# Nanobody mutations against a DUF6455 protein

The target is a DUF6455 domain-containing protein from Rhodobacterales, possibly one domain of a longer chain. Its binding site is mostly helical and combines aromatic and aliphatic side chains with charged ones.

Target sequence: MHSLGNPIKHFWLVQDMARSTGVDLAQARRDGRLSPEDWSAMVTRCRGCQWTEGCEHWLDANKQGADAEVPPGCANRAVFDRLRETV

Starting nanobody (VHH): QVQLQESGGGLVQAGGSLRLSCTYSGQISPFLPVGWFRQAPGKERETVATIVVLLGITQYADAVKGRFTISRDNAKDTVYLEMNSLKPEDTAVYYCASFRRLGRGKPLYNWGQGTQVTVSS

Co-folded model of the target and the binder:
């Protein structure tokens, strides 16, 4: 297998996306709305994303906010949308 | 502030094994990465291994895959690096680090003081 993207880099990209869209992953985990397995899967999904450079640019543009809409290019869009709605 | 203390370094023959330990004074979330890094004389510090223990995420440098294992015991506030099949090129000062982010961008590191590993041929 050629490597997926670096898992630690993508761990941080998932954290950055959560912050910009108003999702608290740690709280979702404590509330039972996100299992550790689900969180790990988000990282793996992000590692396979074809839109990583676009994601990084979007995150830079949205780093000041905490309630942006999840961009449609995000591989984890469905998960982030679900977590935003069930807060 | 989290403080980190490495131990377990020493002199070992090629092919041998060592286990490094990193003990934390303070609390580090098991959902955040911790890692081992190394620096040989005249070279830049490089990542050896990183773990986010409760997410089951590990990353190893290519040079150490299959020979080194990172693990973390949250009950003991300790991270380990088991090093097997050691080679002279593994000679370096080994540092543990915790990661902290203050926003979008590069992680901020909180470093230990380092422990010397010397592998003789």
């Amino acid at each position: 297998m050629h490597s997926l993207g670096n898992p630690i880099k993508h761990f941080w990209l998932v954290q950055d996306m959560a912050r910009s869209t108003g999702v608290d992953l740690a709280q979702a985990r404590r509330d039972g709305r996100l299992s550790p397995e689900d969180w790990s899967a988000m990282v793996t999904r992000c590692r396979g994303c074809q839109w990583t450079e676009g994601c990084e640019h979007w995150l830079d543009a949205n780093k000041q906010g905490a309630d942006a809409e999840v961009p449609p290019g995000c591989a984890n869009r469905a998960v982030f949308d679900r977590l935003r709605e069930t807060v | 502030q989290v403080q980190l203390q490495e131990s377990g370094g020493g002199l070992v023959q090629a092919g041998g094994s060592l286990r490094l330990s990193c003990t934390y004074s303070g609390q580090i979330s098991p959902f955040l990465p911790v890692g081992w890094f190394r620096q040989a004389p005249g070279k830049e510090r490089e990542t050896v291994a990183t773990i986010v223990v409760l997410l089951g995420i590990t990353q190893y440098a290519d040079a150490v895959k299959g020979r080194f294992t990172i693990s973390r015991d949250n009950a003991k506030d300790t991270v380990y690096l088991e090093m097997n099949s050691l080679k002279p090129e593994d000679t370096a000062v080994y540092y543990c680090a915790s990661f902290r982010r203050l926003g979008r961008g590069k992680p901020l590191y909180n470093w230990g003081q380092g422990t010397q590993v010397t592998v003789s041929s």

All structures and binding outcomes here are computational predictions, and none has been measured experimentally. Each trial is compared with the parent, the best design so far. Numbering is sequential along each chain, and residues belong to the binder unless marked as the target's.

## Trial 1: P30V+P33V+F99Q

P30V+P33V+F99Q is predicted to bind far better than the starting design and becomes the parent. In CDR1, P30 has no stable contact, whereas V30 rests against target A26 and W39. V33 keeps proline's contacts with target F11 and W12, and Q99 in CDR3 replaces packing on that tryptophan with a hydrogen bond. F31 trades target R29 for target F11, Q15 and L25. Removing two prolines may let CDR1 settle onto this surface, though no mutation is tested alone.

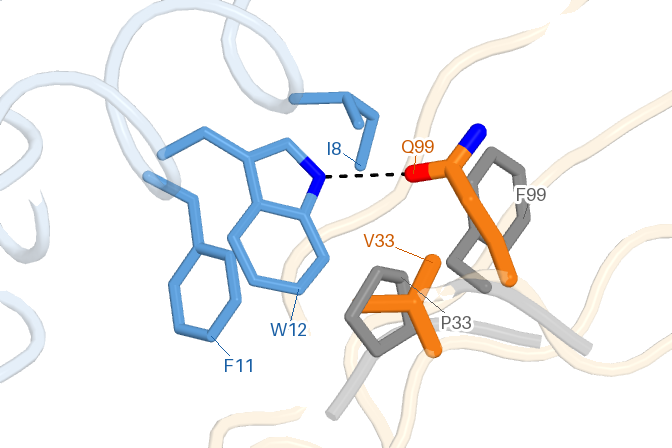
P33V and F99Q near target I8, F11 and W12, with old side chains gray, new ones orange and target residues blue. Dashes in these pictures mark polar contacts in a single prediction; the text follows the consensus of the predictions, so the two can differ.

## Trial 2: F31Y+V52T+R104K

Computed binding goes down with F31Y+V52T+R104K. Y31 hydrogen-bonds to the backbone of target A26 but leaves target F11 and L25, while T52 still meets target F11. K104, although positive, loses arginine's salt bridges to target D16 and D60, suggesting that charge alone is insufficient there.

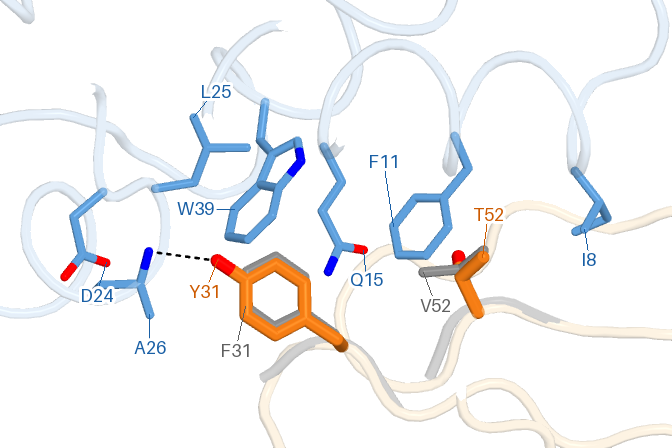
F31Y and V52T near target F11, L25, A26 and W39.

## Trial 3: V52A+I57L+P107I

V52A+I57L+P107I is expected to enhance affinity and is carried forward. In CDR2, the smaller A52 still reaches target F11, and L57 keeps target P7 while releasing target V43. Unlike proline, I107 lies against target W12. V30 shifts from target A26 to target R29 and P36, adding a backbone hydrogen bond to target W39. Better coverage of the two tryptophans may explain the combined gain.

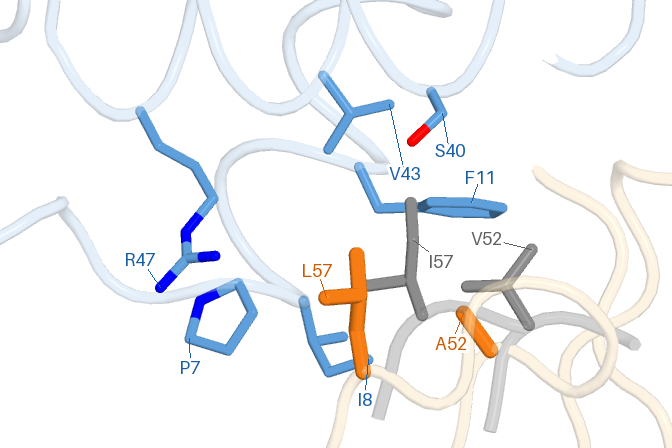
I57L and V52A near target P7, F11 and V43.

## Trial 4: L102Y+G103R+R104M

L102Y+G103R+R104M is predicted to impair binding. R103 gains contact with target R19, but position 102 loses its backbone hydrogen bond to that residue. Neutral M104 retains only target K63, and losing both its salt bridges is a plausible cost.

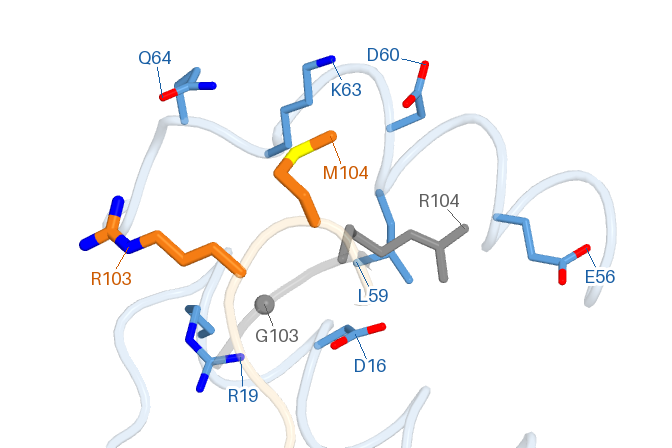
R104M and G103R near target D16, R19, D60 and K63.

## Trial 5: Q59H+R101F+L102I

Computed binding falls steeply with Q59H+R101F+L102I. H59 preserves the hydrogen bond to target N6. F101 lies across target W12, Q15, D16 and R19, but neither it nor R104 now forms a salt bridge with target D16. Both backbone hydrogen bonds to target R19 also disappear. Aromatic packing seems a poor substitute for this polar network.

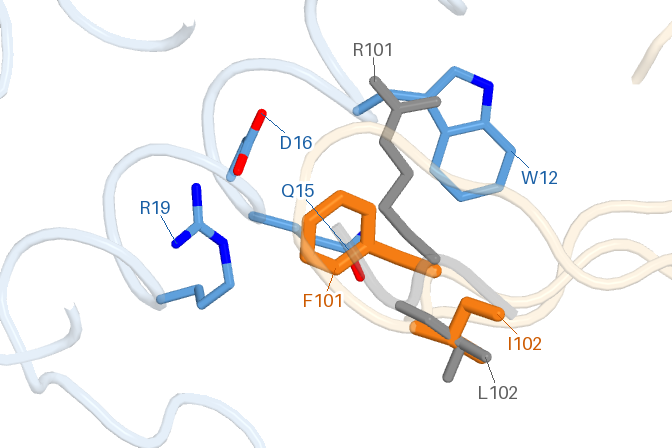
R101F and L102I near target W12, Q15, D16 and R19.

## Trial 6: L57F+L102R+R104T

L57F+L102R+R104T is expected to reduce affinity. F57 adds contacts with target F11 and V43, but R102 only grazes target R19, and the short T104 keeps just target L59. The lost salt bridges and backbone hydrogen bond probably outweigh the added hydrophobic contact.

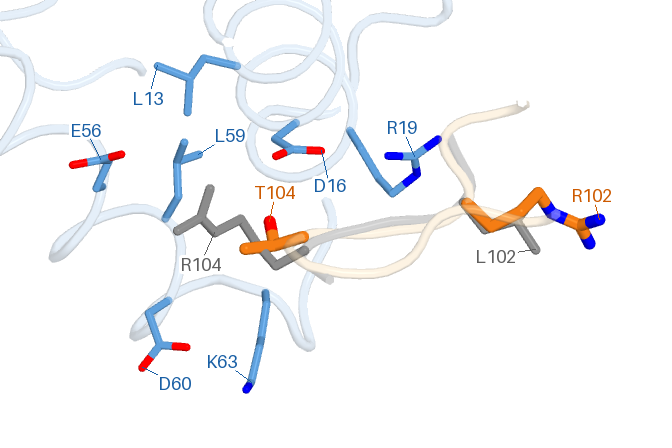
R104T and L102R near target D16, R19, L59 and D60.

## Trial 7: F31M+Q59T+G103Y

The F31M+Q59T+G103Y variant is predicted to bind worse. Y103 makes much broader contact than glycine, including a hydrogen bond to the backbone of target L59. However, M31 gives up target A26 and R29, T59 lacks the hydrogen bond to target N6, and V30 loses its bond to target W39. These scattered losses may exceed the local gain.

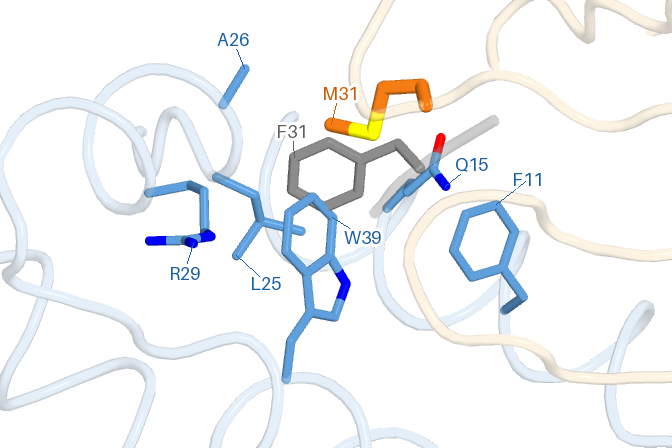
F31M near target L25, A26, R29 and W39.

## Trial 8: I51T+Q59Y+L102I

I51T+Q59Y+L102I is expected to hurt binding. Position 51 stays peripheral. Y59 touches target N6 without glutamine's hydrogen bond or its contact with target I8, and the backbone bonds to target R19 and W39 are lost. Glutamine may fit this edge of the site better than a rigid ring.

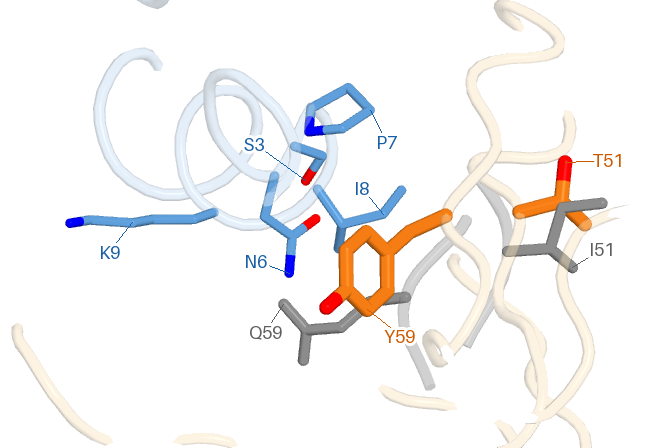
Q59Y and I51T near target N6, P7 and I8.

## Trial 9: R100K+L102I+L108W

With R100K+L102I+L108W, computed binding goes down sharply. Positions 100 and 108 have no persistent target contact before or after. I102 loses the backbone bond to target R19, and V30 loses its bond to target W39. The contacts do not explain so large a drop; an altered CDR3 shape is one possibility.

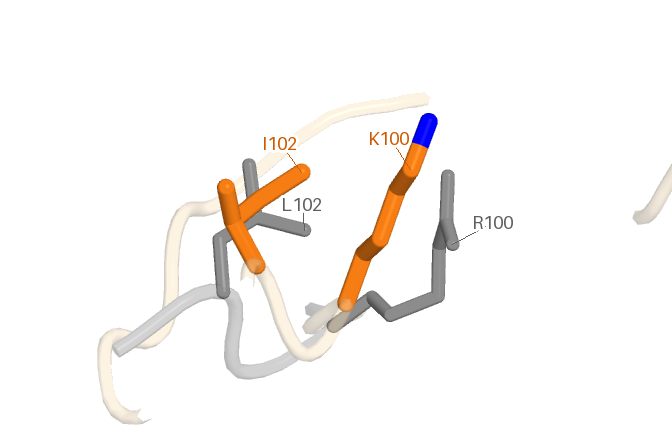
L102I and R100K, with the old binder laid onto the new pose and no target residue close enough to draw.

## Trial 10: V30M+T58F+L102I

V30M+T58F+L102I leaves predicted binding essentially unchanged, and the parent stays. M30 keeps target R29 and W39 while exchanging target P36 for target L34, and position 58 remains marginal. I102 again lacks the backbone bond to target R19, so that loss alone is unlikely to explain the declines in trials 5, 8 and 9.

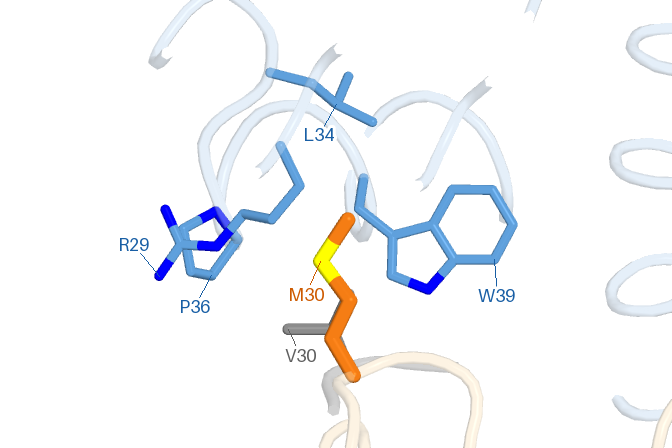
V30M near target R29, L34, P36 and W39.

## Trial 11: F31Y+I51V+R104N

Affinity is expected to fall with F31Y+I51V+R104N. Y31 gains hydrogen bonds to the backbone of target L25 and A26, while V51, like isoleucine, only brushes target I8. N104 forms neither of arginine's salt bridges. As in trial 2, new bonds from tyrosine apparently fail to compensate.

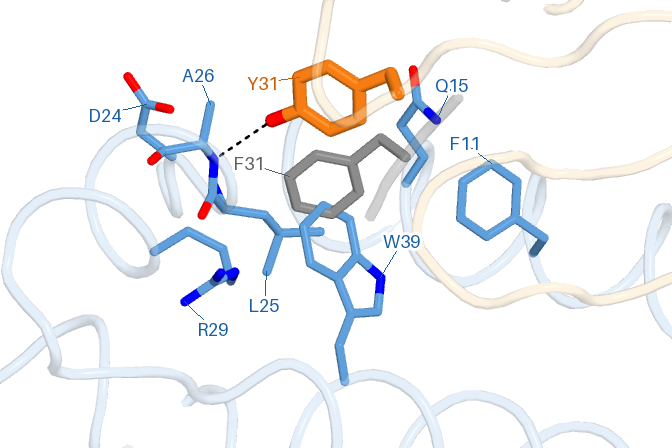
F31Y near target Q15, L25, A26 and W39.

## Trial 12: Q59L+Q99H+I107L

Q59L+Q99H+I107L is predicted to bind far worse. In the parent, Q59 hydrogen-bonds to target N6, and Q99 and I107 both touch target W12. The variant cannot be placed reliably, so its contacts are unknown and disturbed packing around the tryptophan is only a conjecture.

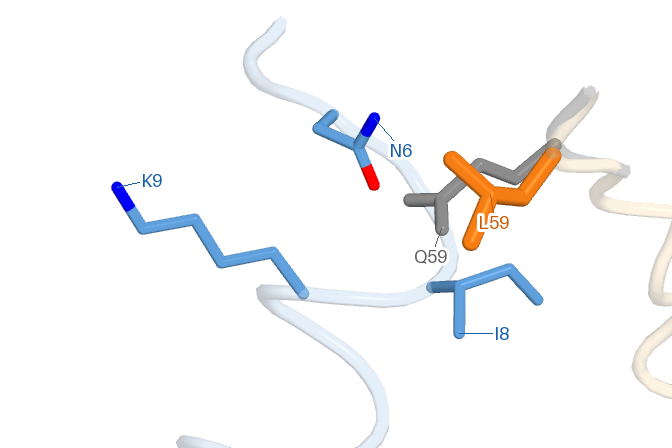
Q59L near target N6, I8 and K9, with the variant laid onto the parent's pose.

## Trial 13: V33L+A52D+Q99R

V33L+A52D+Q99R is expected to reduce affinity greatly. No dependable binding geometry emerges. The three original residues cover target F11 and W12, where extra bulk could crowd the rings and new charges could be costly to bury.

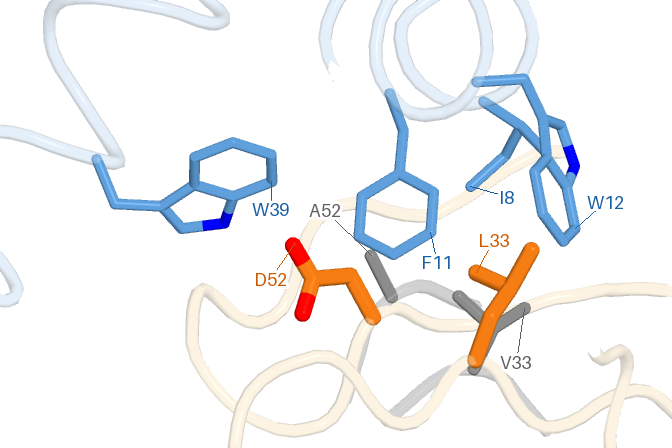
V33L and A52D near target I8, F11, W12 and W39.

## Trial 14: L57W+Q99N+R101F

A large drop in computed binding follows L57W+Q99N+R101F. W57 extends to target F11, S40 and V43, while L55 loses target F11 and W39. N99 still meets target W12, but F101 keeps none of arginine's interactions. Both the missing salt bridge and displacement of L55 may contribute.

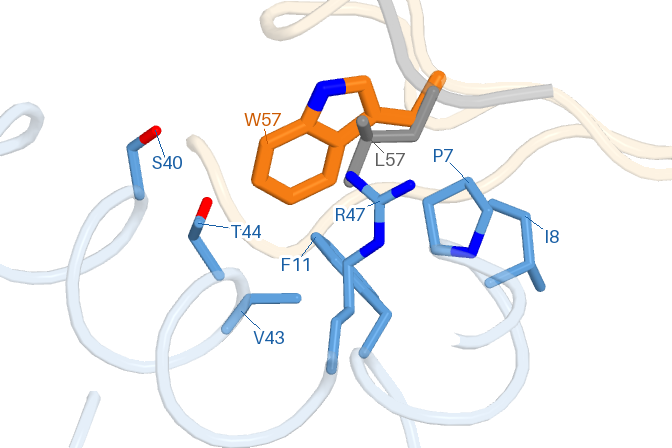
L57W near target P7, F11, S40 and V43.

## Trial 15: V33Y+L102V+G103N

V33Y+L102V+G103N is predicted to impair binding severely. Y33 keeps target F11 and W12 and reaches target I8, which T50 now loses. N103 meets target K63, but V102 and V30 lack the backbone bonds to target R19 and W39, respectively. A large ring at position 33 may unsettle its neighbours.

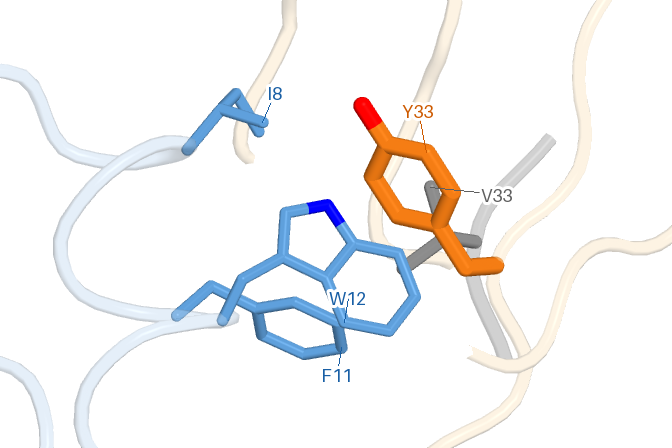
V33Y near target I8, F11 and W12.

## Trial 16: V33L+L55S+R104P

V33L+L55S+R104P is expected to hurt binding badly. The modelled complex is too uncertain to assign contacts. Chemically, serine offers less surface than L55 for target F11 and W39, proline cannot replace the salt bridges of R104, and position 33 is again enlarged.

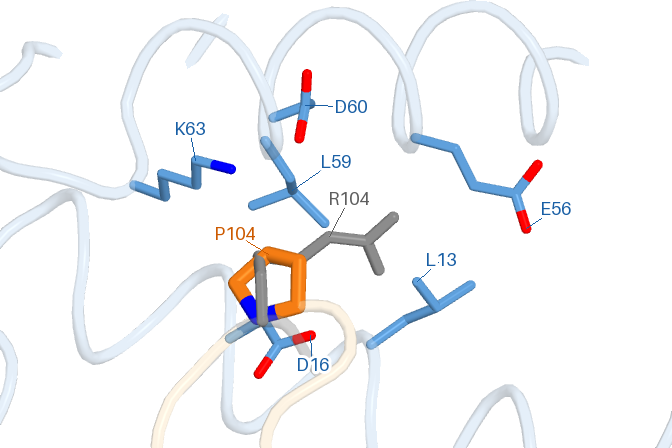
R104P near target D16, L59, D60 and K63.

## Trial 17: T50V+A52D+R101K

Predicted binding is far worse for T50V+A52D+R101K. The nanobody's placement is unresolved, so explanations rest on the parent, where T50 touches target I8. Aspartate would put a charge beside target F11, and lysine may not reproduce the fit of R101 against target W12 and D16.

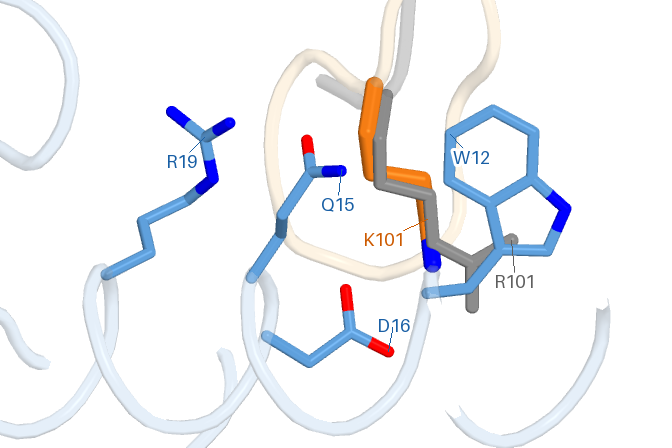
R101K near target W12, D16 and R19, with the variant laid onto the parent's pose.

## Trial 18: T50R+L57I+Q59L

T50R+L57I+Q59L lowers computed binding. R50 still touches target I8, and I57 regains target V43. Leucine at binder position 59 contacts target N6, P7 and I8 without glutamine's hydrogen bond, while V30 loses target R29, P36 and its bond to target W39. Added nonpolar contact apparently does not repay these losses.

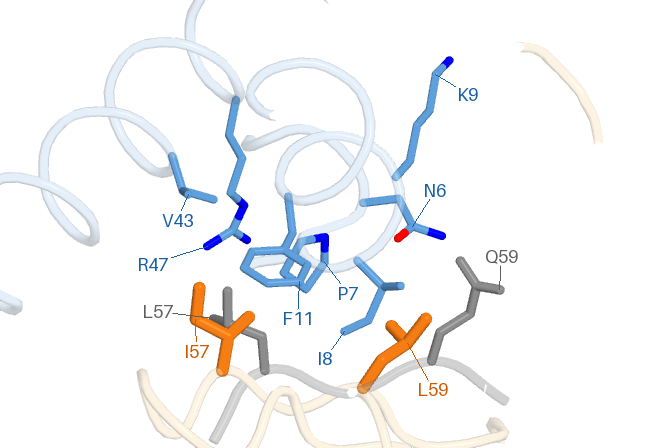
L57I and Q59L near target N6, P7, I8 and V43.

## The final design and what the target favors

The best design comes from trial 3 and carries P30V+P33V+V52A+I57L+F99Q+P107I. It is predicted to bind far better than the start, with a confidently modelled interface.

Final sequence: QVQLQESGGGLVQAGGSLRLSCTYSGQISVFLVVGWFRQAPGKERETVATIAVLLGLTQYADAVKGRFTISRDNAKDTVYLEMNSLKPEDTAVYYCASQRRLGRGKILYNWGQGTQVTVSS

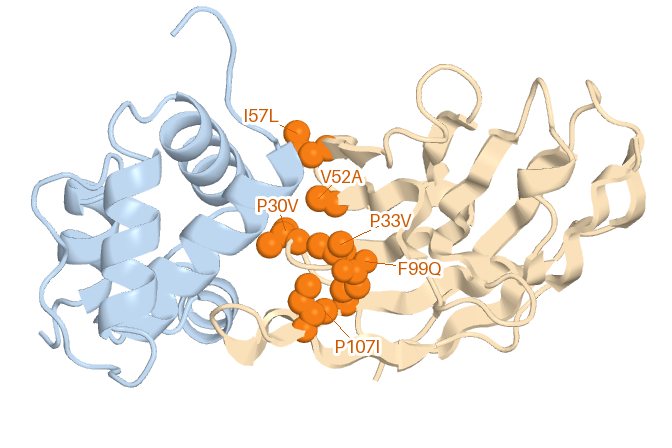
The final complex, with the target pale blue, the binder pale orange and side chains that differ from the start as orange spheres.

Because every trial combines mutations, preferences at single positions are inferences. The predictions favor compact hydrophobic coverage of target F11 and W12 by V33, A52, L55 and I107, with neutral Q99 alongside. Target W39 and its surroundings suit F31 and a nonpolar residue at position 30, where methionine appears tolerated in place of valine. T50 and L57 cover target I8 and P7, and Q59 supplies a hydrogen bond to target N6.

On the charged side, the predictions favor two arginines: R101 against target W12 and D16, and R104 bridging target D16 and D60. They argue against replacing either, even with lysine, and against enlarging V33, placing an acid at position 52, or trading these salt bridges for more hydrophobic contact.